The target was a bacterial OmpH-like outer membrane protein, or possibly one domain of it. Its site ran along several helices and adjoining strands, with hydrophobic patches bordered by polar and charged side chains.

Target sequence: MVVLSTFLLAGCGRPAVGVVDTQRVLNESVLALSYQKQLNDREKLMAAELSIAAQRLDRRALEQQRLAYLRELQQLRAELEERLNRRLREVVEEVARKERVRVVLVKSAAVVGGKDLTDQVLEKLR

Starting binder, a 64-residue minibinder: DEEEEMKALRKKYEKLKKKALKKAEEGGDDDEELLRYALLLLFAEFFLELHSRGSEYEEKIRSA

The predicted pose of the binder on its target:
């Protein structure tokens, strides 16, 4: 049993704990949505190019082109993830410092407690 | 499969999050270590979710 009483007992003092809703940050951040759009646009272009290439390339050449596109898309994803994670660290640490929270956790839908920092994170990520 | 491994990892992750929340509100002597663990867990969850979302585009290319 996830024990709400456990968190109530731990919540006797002023909260030093902040929580961040990762789903909201990723769904609502302009920066995160921009990165998702870049991946989506690149994938759609690659898919279209593979469809055209299938008309002219034999099976082996087409597979080599597909693997090259897969590697390119993987590299783009990794680069955008690193940029977003770096910015997220900067913002979360800044908001935590400003709000004097000692611990920042992922917000859980089943758990109550902690100061919700999500709106402040989203504002600085815009 | 991969989806079940991700569910197991998330379940362990949520248990650790609840434990860290309880410990932080108690105000123990290990506050600096708890802060590092909590931030590591937060950014690990961001990474896992970003990876899951981004890899969907790769799967479309793999199956195209």

All structures and binding changes here were computational predictions, not laboratory observations. The binder met the site mainly through its second helix. Each variant was built from, and compared with, the best design so far, called the parent.

## Variant 1: L21Y/E45H/A64L

Binder L21 grazed target V111, E45 lay against target T22 and V106, and A64 made a backbone hydrogen bond with target R66. With the edits, predicted binding held steady, and the parent stayed. Y21 reached target L105, H45 hydrogen-bonded to target T22, and L64 met target A47 and L50. Losses, including both backbone bonds from binder I61 and A64 to target R66, may have offset these gains.

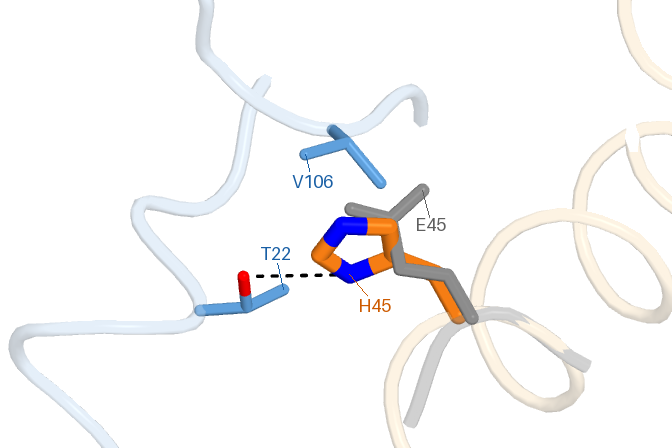
E45H beside target T22 and V106, with the old side chain gray, the new one orange and target residues blue. Only one of the repeated predictions is pictured each time, with dashes for its possible hydrogen bonds; a bond that most other predictions lack is treated as absent in the text.

## Variant 2: F47E/K60R/A64R

Binder F47 skimmed target E81 and N85, K60 rested on target E43, and A64 bonded to target R66. The edits were a predicted improvement, giving a new parent. E47 formed a salt bridge with target R89, R60 bridged to target E43 and hydrogen-bonded to N40, and R64 lay against target A47. Complementary charges plausibly helped, though no edit was isolated.

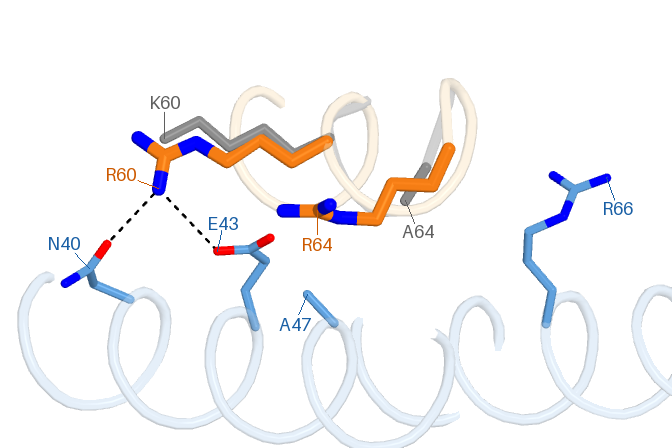
K60R and A64R with target N40, E43, A47 and R66.

## Variant 3: L39I/L50V

Binder L39 brushed target V104, while L50 sat against target L26 and L84. This variant was predicted to bind far more weakly than the parent and was discarded. I39 made only glancing contact, and V50 traded target L84 for E81. Binder E45 also lost target T22, and E47 its salt bridge. These shifts did not reveal which edit was responsible.

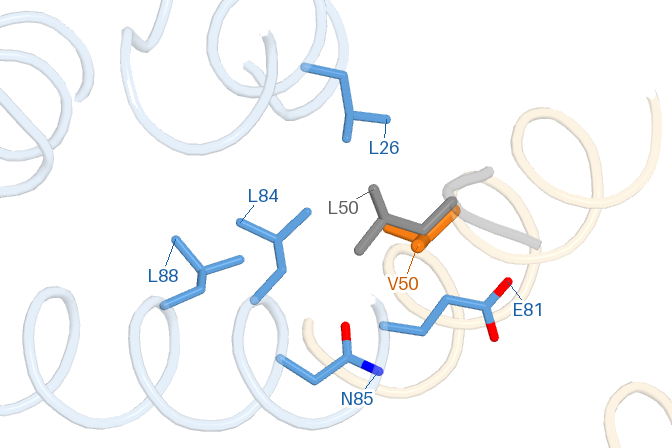
L50V with target L26, E81, L84, N85 and L88.

## Variant 4: F43Q/R64K

Binder F43 covered target R89 and V92, and R64 touched target A47. Modelled binding dropped, so the parent stayed. Q43 hydrogen-bonded to target R89 but left V92, and K64 hardly reached the target. Binder E47 lost its salt bridge and Y57 its hold on target Q36, so the cost may have been spread along the helix.

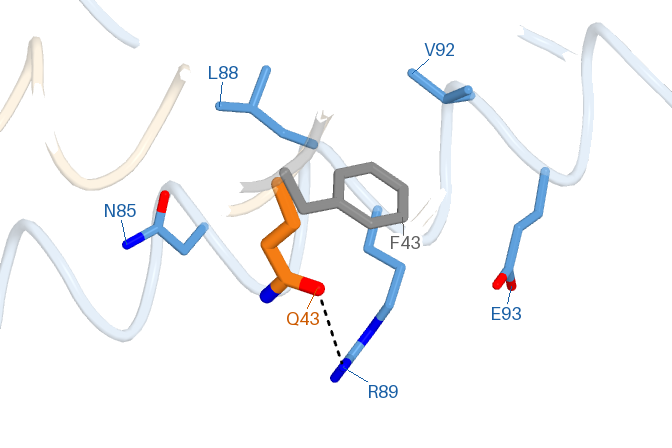
F43Q with target N85, L88, R89, V92 and E93.

## Variant 5: L50V/G54F

Binder L50 contacted target L26 and L84, while G54, lacking a side chain, only skirted target L39, R77 and E81. The model indicated an improvement, and both edits were kept. F54 nestled among target Y35, Q36, L39, R77, L80, E81 and L84, and V50 retained L84. Since L50V had also appeared in variant 3, the ring filling a largely hydrophobic pocket was the likelier benefit.

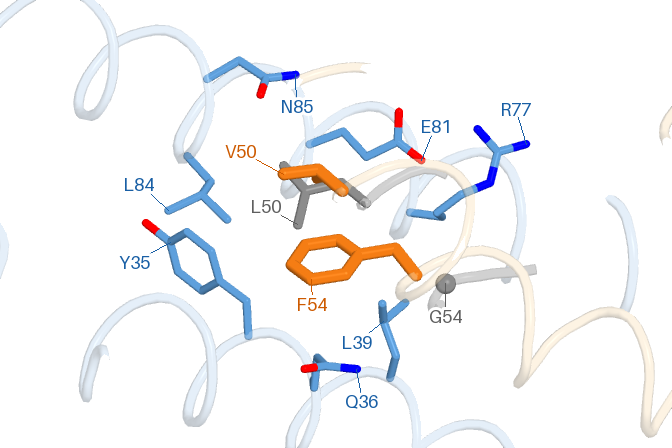
G54F and L50V with target Y35, Q36, L39, R77, E81, L84 and N85.

## Variant 6: L39R/E47Y/F54H/E58T

Binder L39 touched target E93 and V104, F54 filled its pocket, and E47 and E58 formed salt bridges with target R89 and R77, respectively. The variant was computed to be a far weaker binder and was dropped. It could not be placed reliably on the target, leaving no contacts to interpret. Removing those acids while making hydrophobic positions more polar probably disturbed too much at once.

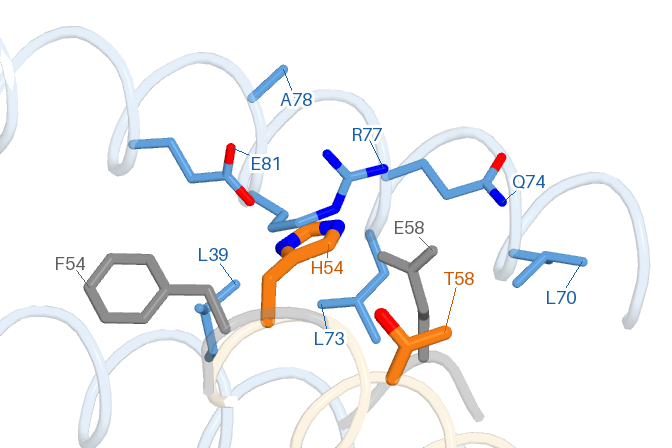
F54H and E58T laid onto the parent's pose, with target L39, L70, L73, Q74, R77, A78 and E81.

## Variant 7: E47L/R53L

Binder E47 paired with target R89, and R53 hydrogen-bonded to target Q23 and N27 while lying across L26. Predicted binding fell, and the parent remained. L47 only grazed target N85, while L53 contacted target L26 and Q36. Leucine side chains cannot form hydrogen bonds or salt bridges, which likely made them a poor match for these polar neighbours.

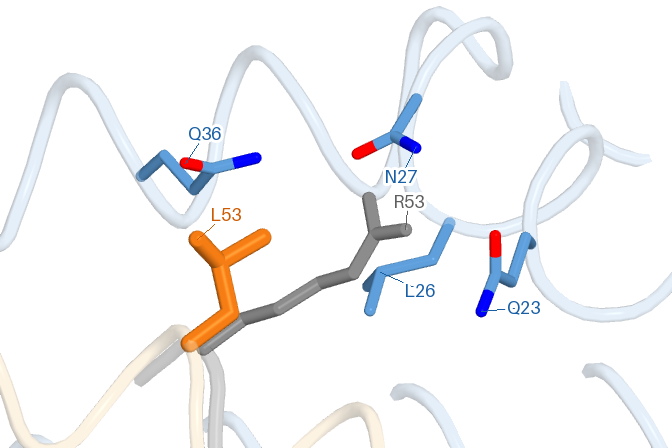
R53L with target Q23, L26, N27 and Q36.

## Variant 8: A20V/L42V/F43E/Y57A

Binder A20 had no stable target contact. L42 touched target V20, V104 and V106, F43 covered target R89 and V92, and Y57 met target Q36, L39 and N40. The edits brought a predicted improvement and were all carried forward.

Binder V20 remained off the interface, V42 contacted target V104 and L105, and A57 met target L39 and E43. Binder E43 lay against target R89, though near the like-charged E93, and E47 lost its salt bridge. Smaller side chains may have let the helix settle, as binder I61 gained target A47 and R64 a hydrogen bond to target S51, but the contacts gave no clear explanation.

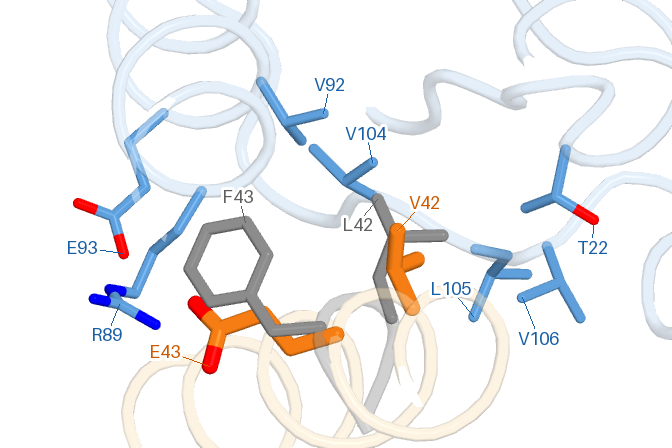
L42V and F43E with target T22, R89, V92, E93, V104, L105 and V106.

## Variant 9: Y13K/E43K/E45K/F54D

Binder Y13 lacked a consistent partner, E43 adjoined target R89, E45 hydrogen-bonded to target T22, and F54 occupied its pocket. The variant was expected to bind far more weakly than the parent, which stayed. No dependable binding arrangement emerged. Plausibly, D54 put a charge among hydrophobic residues and near target E81, while K43 repelled target R89.

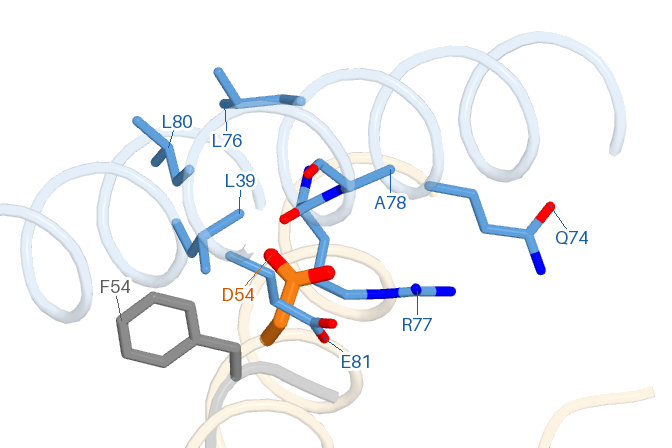
F54D laid onto the parent's pose, with target L39, Q74, L76, R77, A78, L80 and E81.

## Variant 10: R36Q/H51Y

Binder R36 made no lasting target contact, while H51 rested on target R77 and hydrogen-bonded to E81. Binding declined in the model, and neither edit was kept. Q36 gained a hydrogen bond to target E93, but Y51 lost the one to E81, and binder L35 moved from target R102 and V103 to R97. Either edit could have carried the cost.

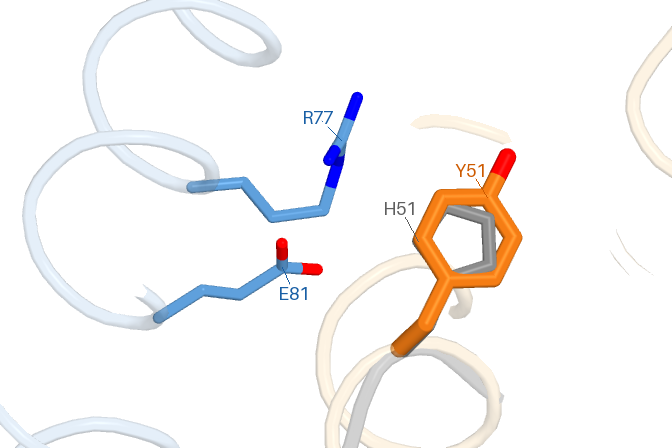
H51Y with target R77 and E81.

## Variant 11: R36Q/I61L

Binder R36 again had no regular partner, and I61 sat among target E43, M46, A47 and L70. The prediction was an impairment, leaving the parent in place. L61 shifted from target E43 and A47 toward Y69 and L73. Q36 again bonded to target E93, and binder L35 again left target R102. This recurrence cast suspicion on R36Q, although it was never tested alone.

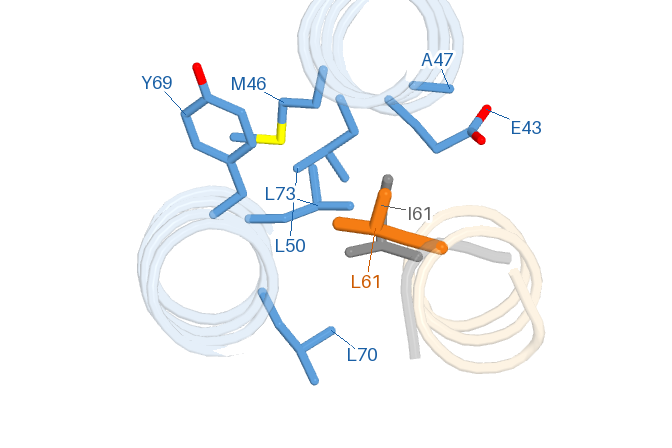
I61L with target E43, M46, A47, L50, Y69, L70 and L73.

## Variant 12: F54L/R64L

Binder F54 filled its pocket, and R64 touched target A47 and hydrogen-bonded to S51. The variant was predicted to bind about as well as the parent, which was retained. L54 preserved the pocket contacts except target L84, and L64 kept target A47 without the hydrogen bond. Hydrophobic bulk at position 54 apparently mattered more than aromaticity.

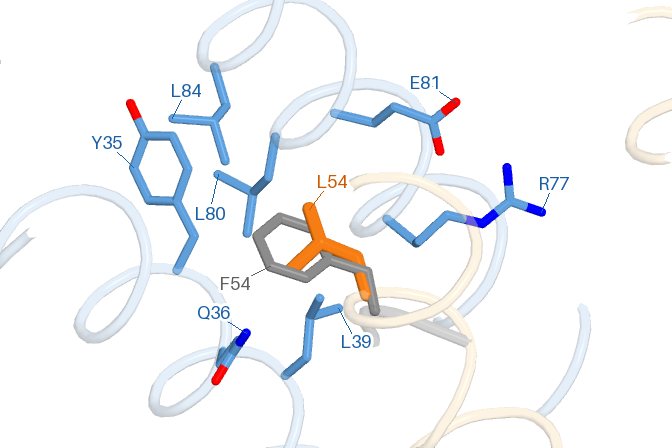
F54L with target Y35, Q36, L39, R77, L80, E81 and L84.

## Variant 13: F46I/R62H

Binder F46 sat among target V20, T22, V25, L26 and L88, while R62 touched target L70 and made a backbone bond with R66. Computed binding dropped, so the parent stayed. I46 reached only target T22, and H62 scarcely met target L70. The shorter, branched isoleucine probably left a hydrophobic hollow underfilled, though R62H may have contributed.

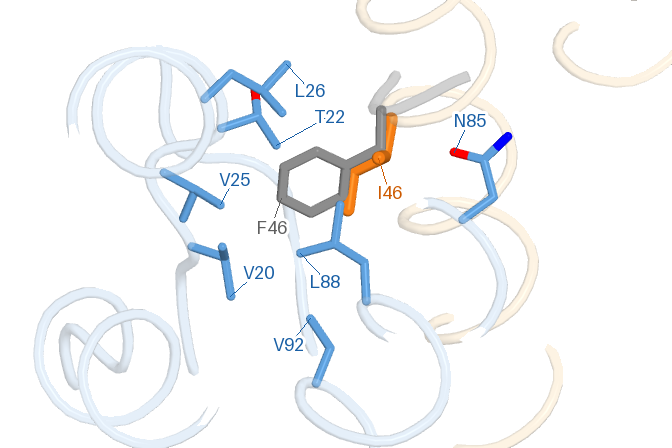
F46I with target V20, T22, V25, L26, N85, L88 and V92.

## Variant 14: E2H/F46L/S55R

Binder E2 and S55 both skimmed target R77, and F46 filled its hollow. The edits were a predicted impairment and were set aside. H2 had no persistent contact, R55 brought positive charge close to target R77, and L46 kept target T22, L26 and L88 but lost V20 and V25. Repulsion and incomplete filling were both plausible causes.

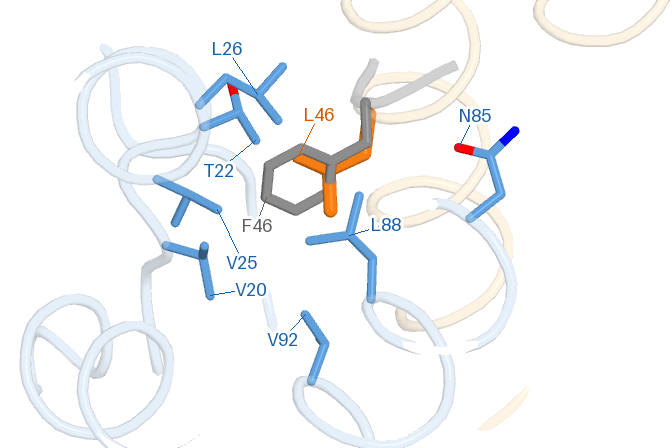
F46L with target V20, T22, V25, L26, N85, L88 and V92.

## Variant 15: F54Y/R64K

Binder F54 occupied its pocket, and R64 contacted target A47 and S51. In the model, this variant bound about as well as the parent, which stayed. Y54 kept the pocket contacts and hydrogen-bonded to the backbone of target A32, while K64 merely brushed target R66. The pocket seemed to accommodate a hydroxyl, and the contacts of binder R64 again looked dispensable.

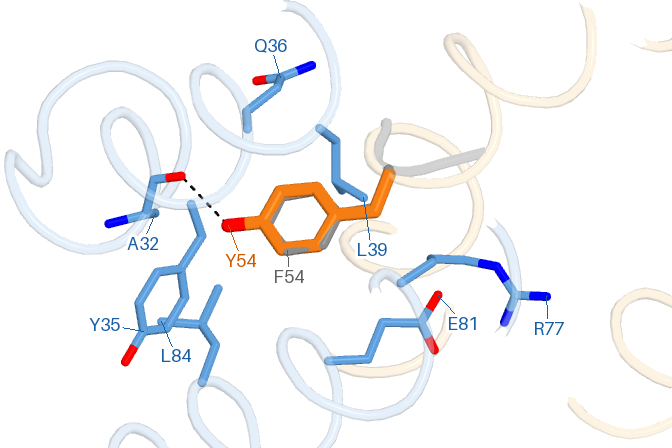
F54Y with target A32, Y35, Q36, L39, R77, E81 and L84.

## Variant 16: L41M/R64E

Binder L41 had no sustained target contact, while R64 met target A47 and S51. Predicted binding weakened, and the edits were dropped. M41 only grazed target L105, E64 only grazed target R66, and binder E45 lost target T22. Because leucine and lysine had been tolerated at position 64, losing arginine alone seemed an insufficient explanation; the added acid or M41 may have mattered.

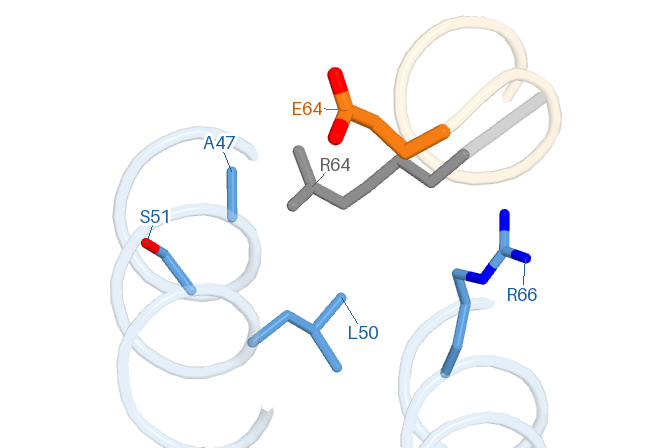
R64E with target A47, L50, S51 and R66.

## Variant 17: A38G/E49L

Binder A38 lay against target V103 and V104, and E49 hydrogen-bonded to target Q23. The pair was a predicted improvement and gave a new parent. G38 made little contact, while L49 rested against target T22 and Q23. Binder Y13 gained a hydrogen bond to target S108, and L41 reached target V106. Leucine's nonpolar surface may have helped, or glycine may have allowed a closer approach to the strands.

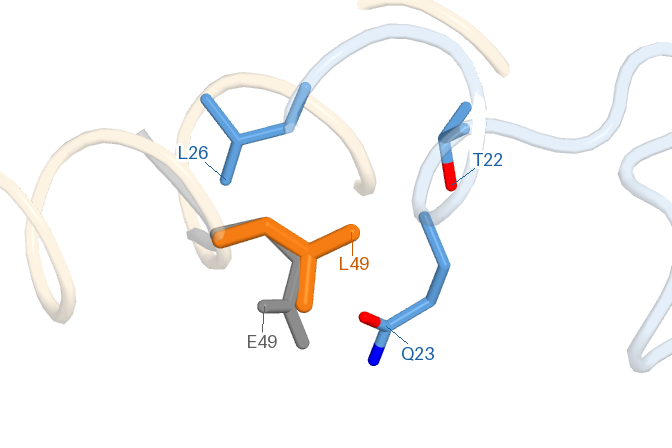
E49L with target T22, Q23 and L26.

## Variant 18: E43M/E47M/L49E/R64A

Binder E43 now formed a salt bridge with target R89, E47 touched target N85, L49 covered target T22 and Q23, and R64 held target A47, L50 and S51. The variant was predicted to bind far more weakly and was discarded. M43 contacted target N85, L88 and R89, M47 kept N85, E49 hydrogen-bonded to target T22, and A64 nearly lost contact. Leaving target R89 without an acidic partner probably hurt, alongside the lost bonds from binder Y13 to target S108 and binder E32 to target R97.

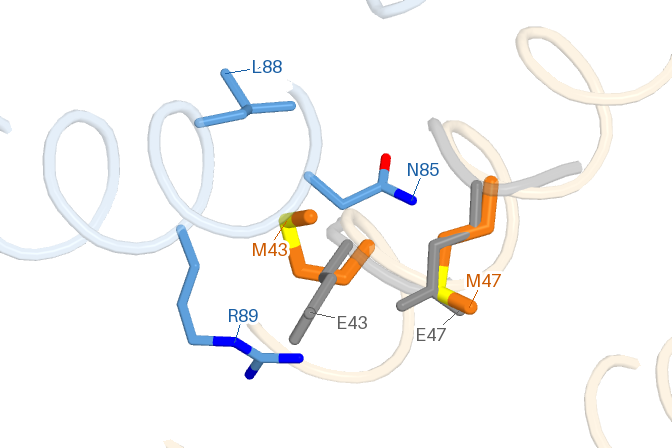
E43M and E47M with target N85, L88 and R89.

## What the predictions favored

Variant 17 was the best design overall, with a confidently modelled interface and far stronger predicted binding than the start. It carried A20V/A38G/L42V/F43E/F47E/E49L/L50V/G54F/Y57A/K60R/A64R.

Final sequence: DEEEEMKALRKKYEKLKKKVLKKAEEGGDDDEELLRYGLLLVEAEFELLVHSRFSEAEERIRSR

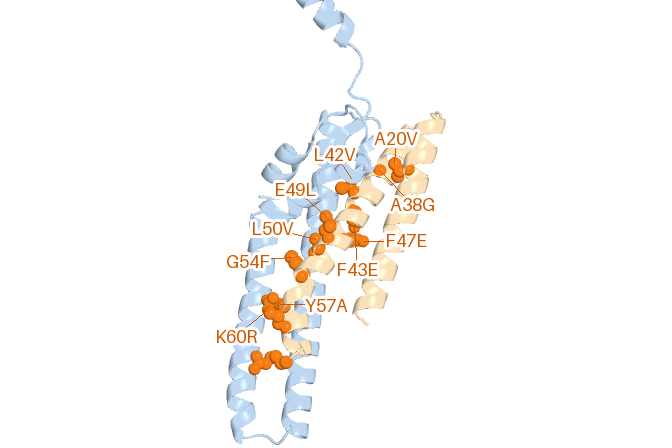
The final complex, with the target pale blue, the binder pale orange and side chains that differ from the start as orange spheres.

Because edits always came in groups, single-position preferences remained inferences. The predictions favored hydrophobic anchors along the binder's second helix: phenylalanine at 46 against target V25, L26 and L88, and phenylalanine, tyrosine or leucine at 54 among target Y35, L39 and L80. Binder L39, V42, L49, V50 and I61 extended that nonpolar face.

Around it, they favored matched polar partners: an acid at binder 43 or 47 near target R89, E58 for target R77, R60 for target N40 and E43, R53 for target N27, and H51 for target E81. Position 64 was more forgiving. They argued against shrinking binder F46, putting aspartate or histidine at 54, replacing R36 with glutamine, stripping the acids near target R89, and placing positive charge beside target R77 or R89.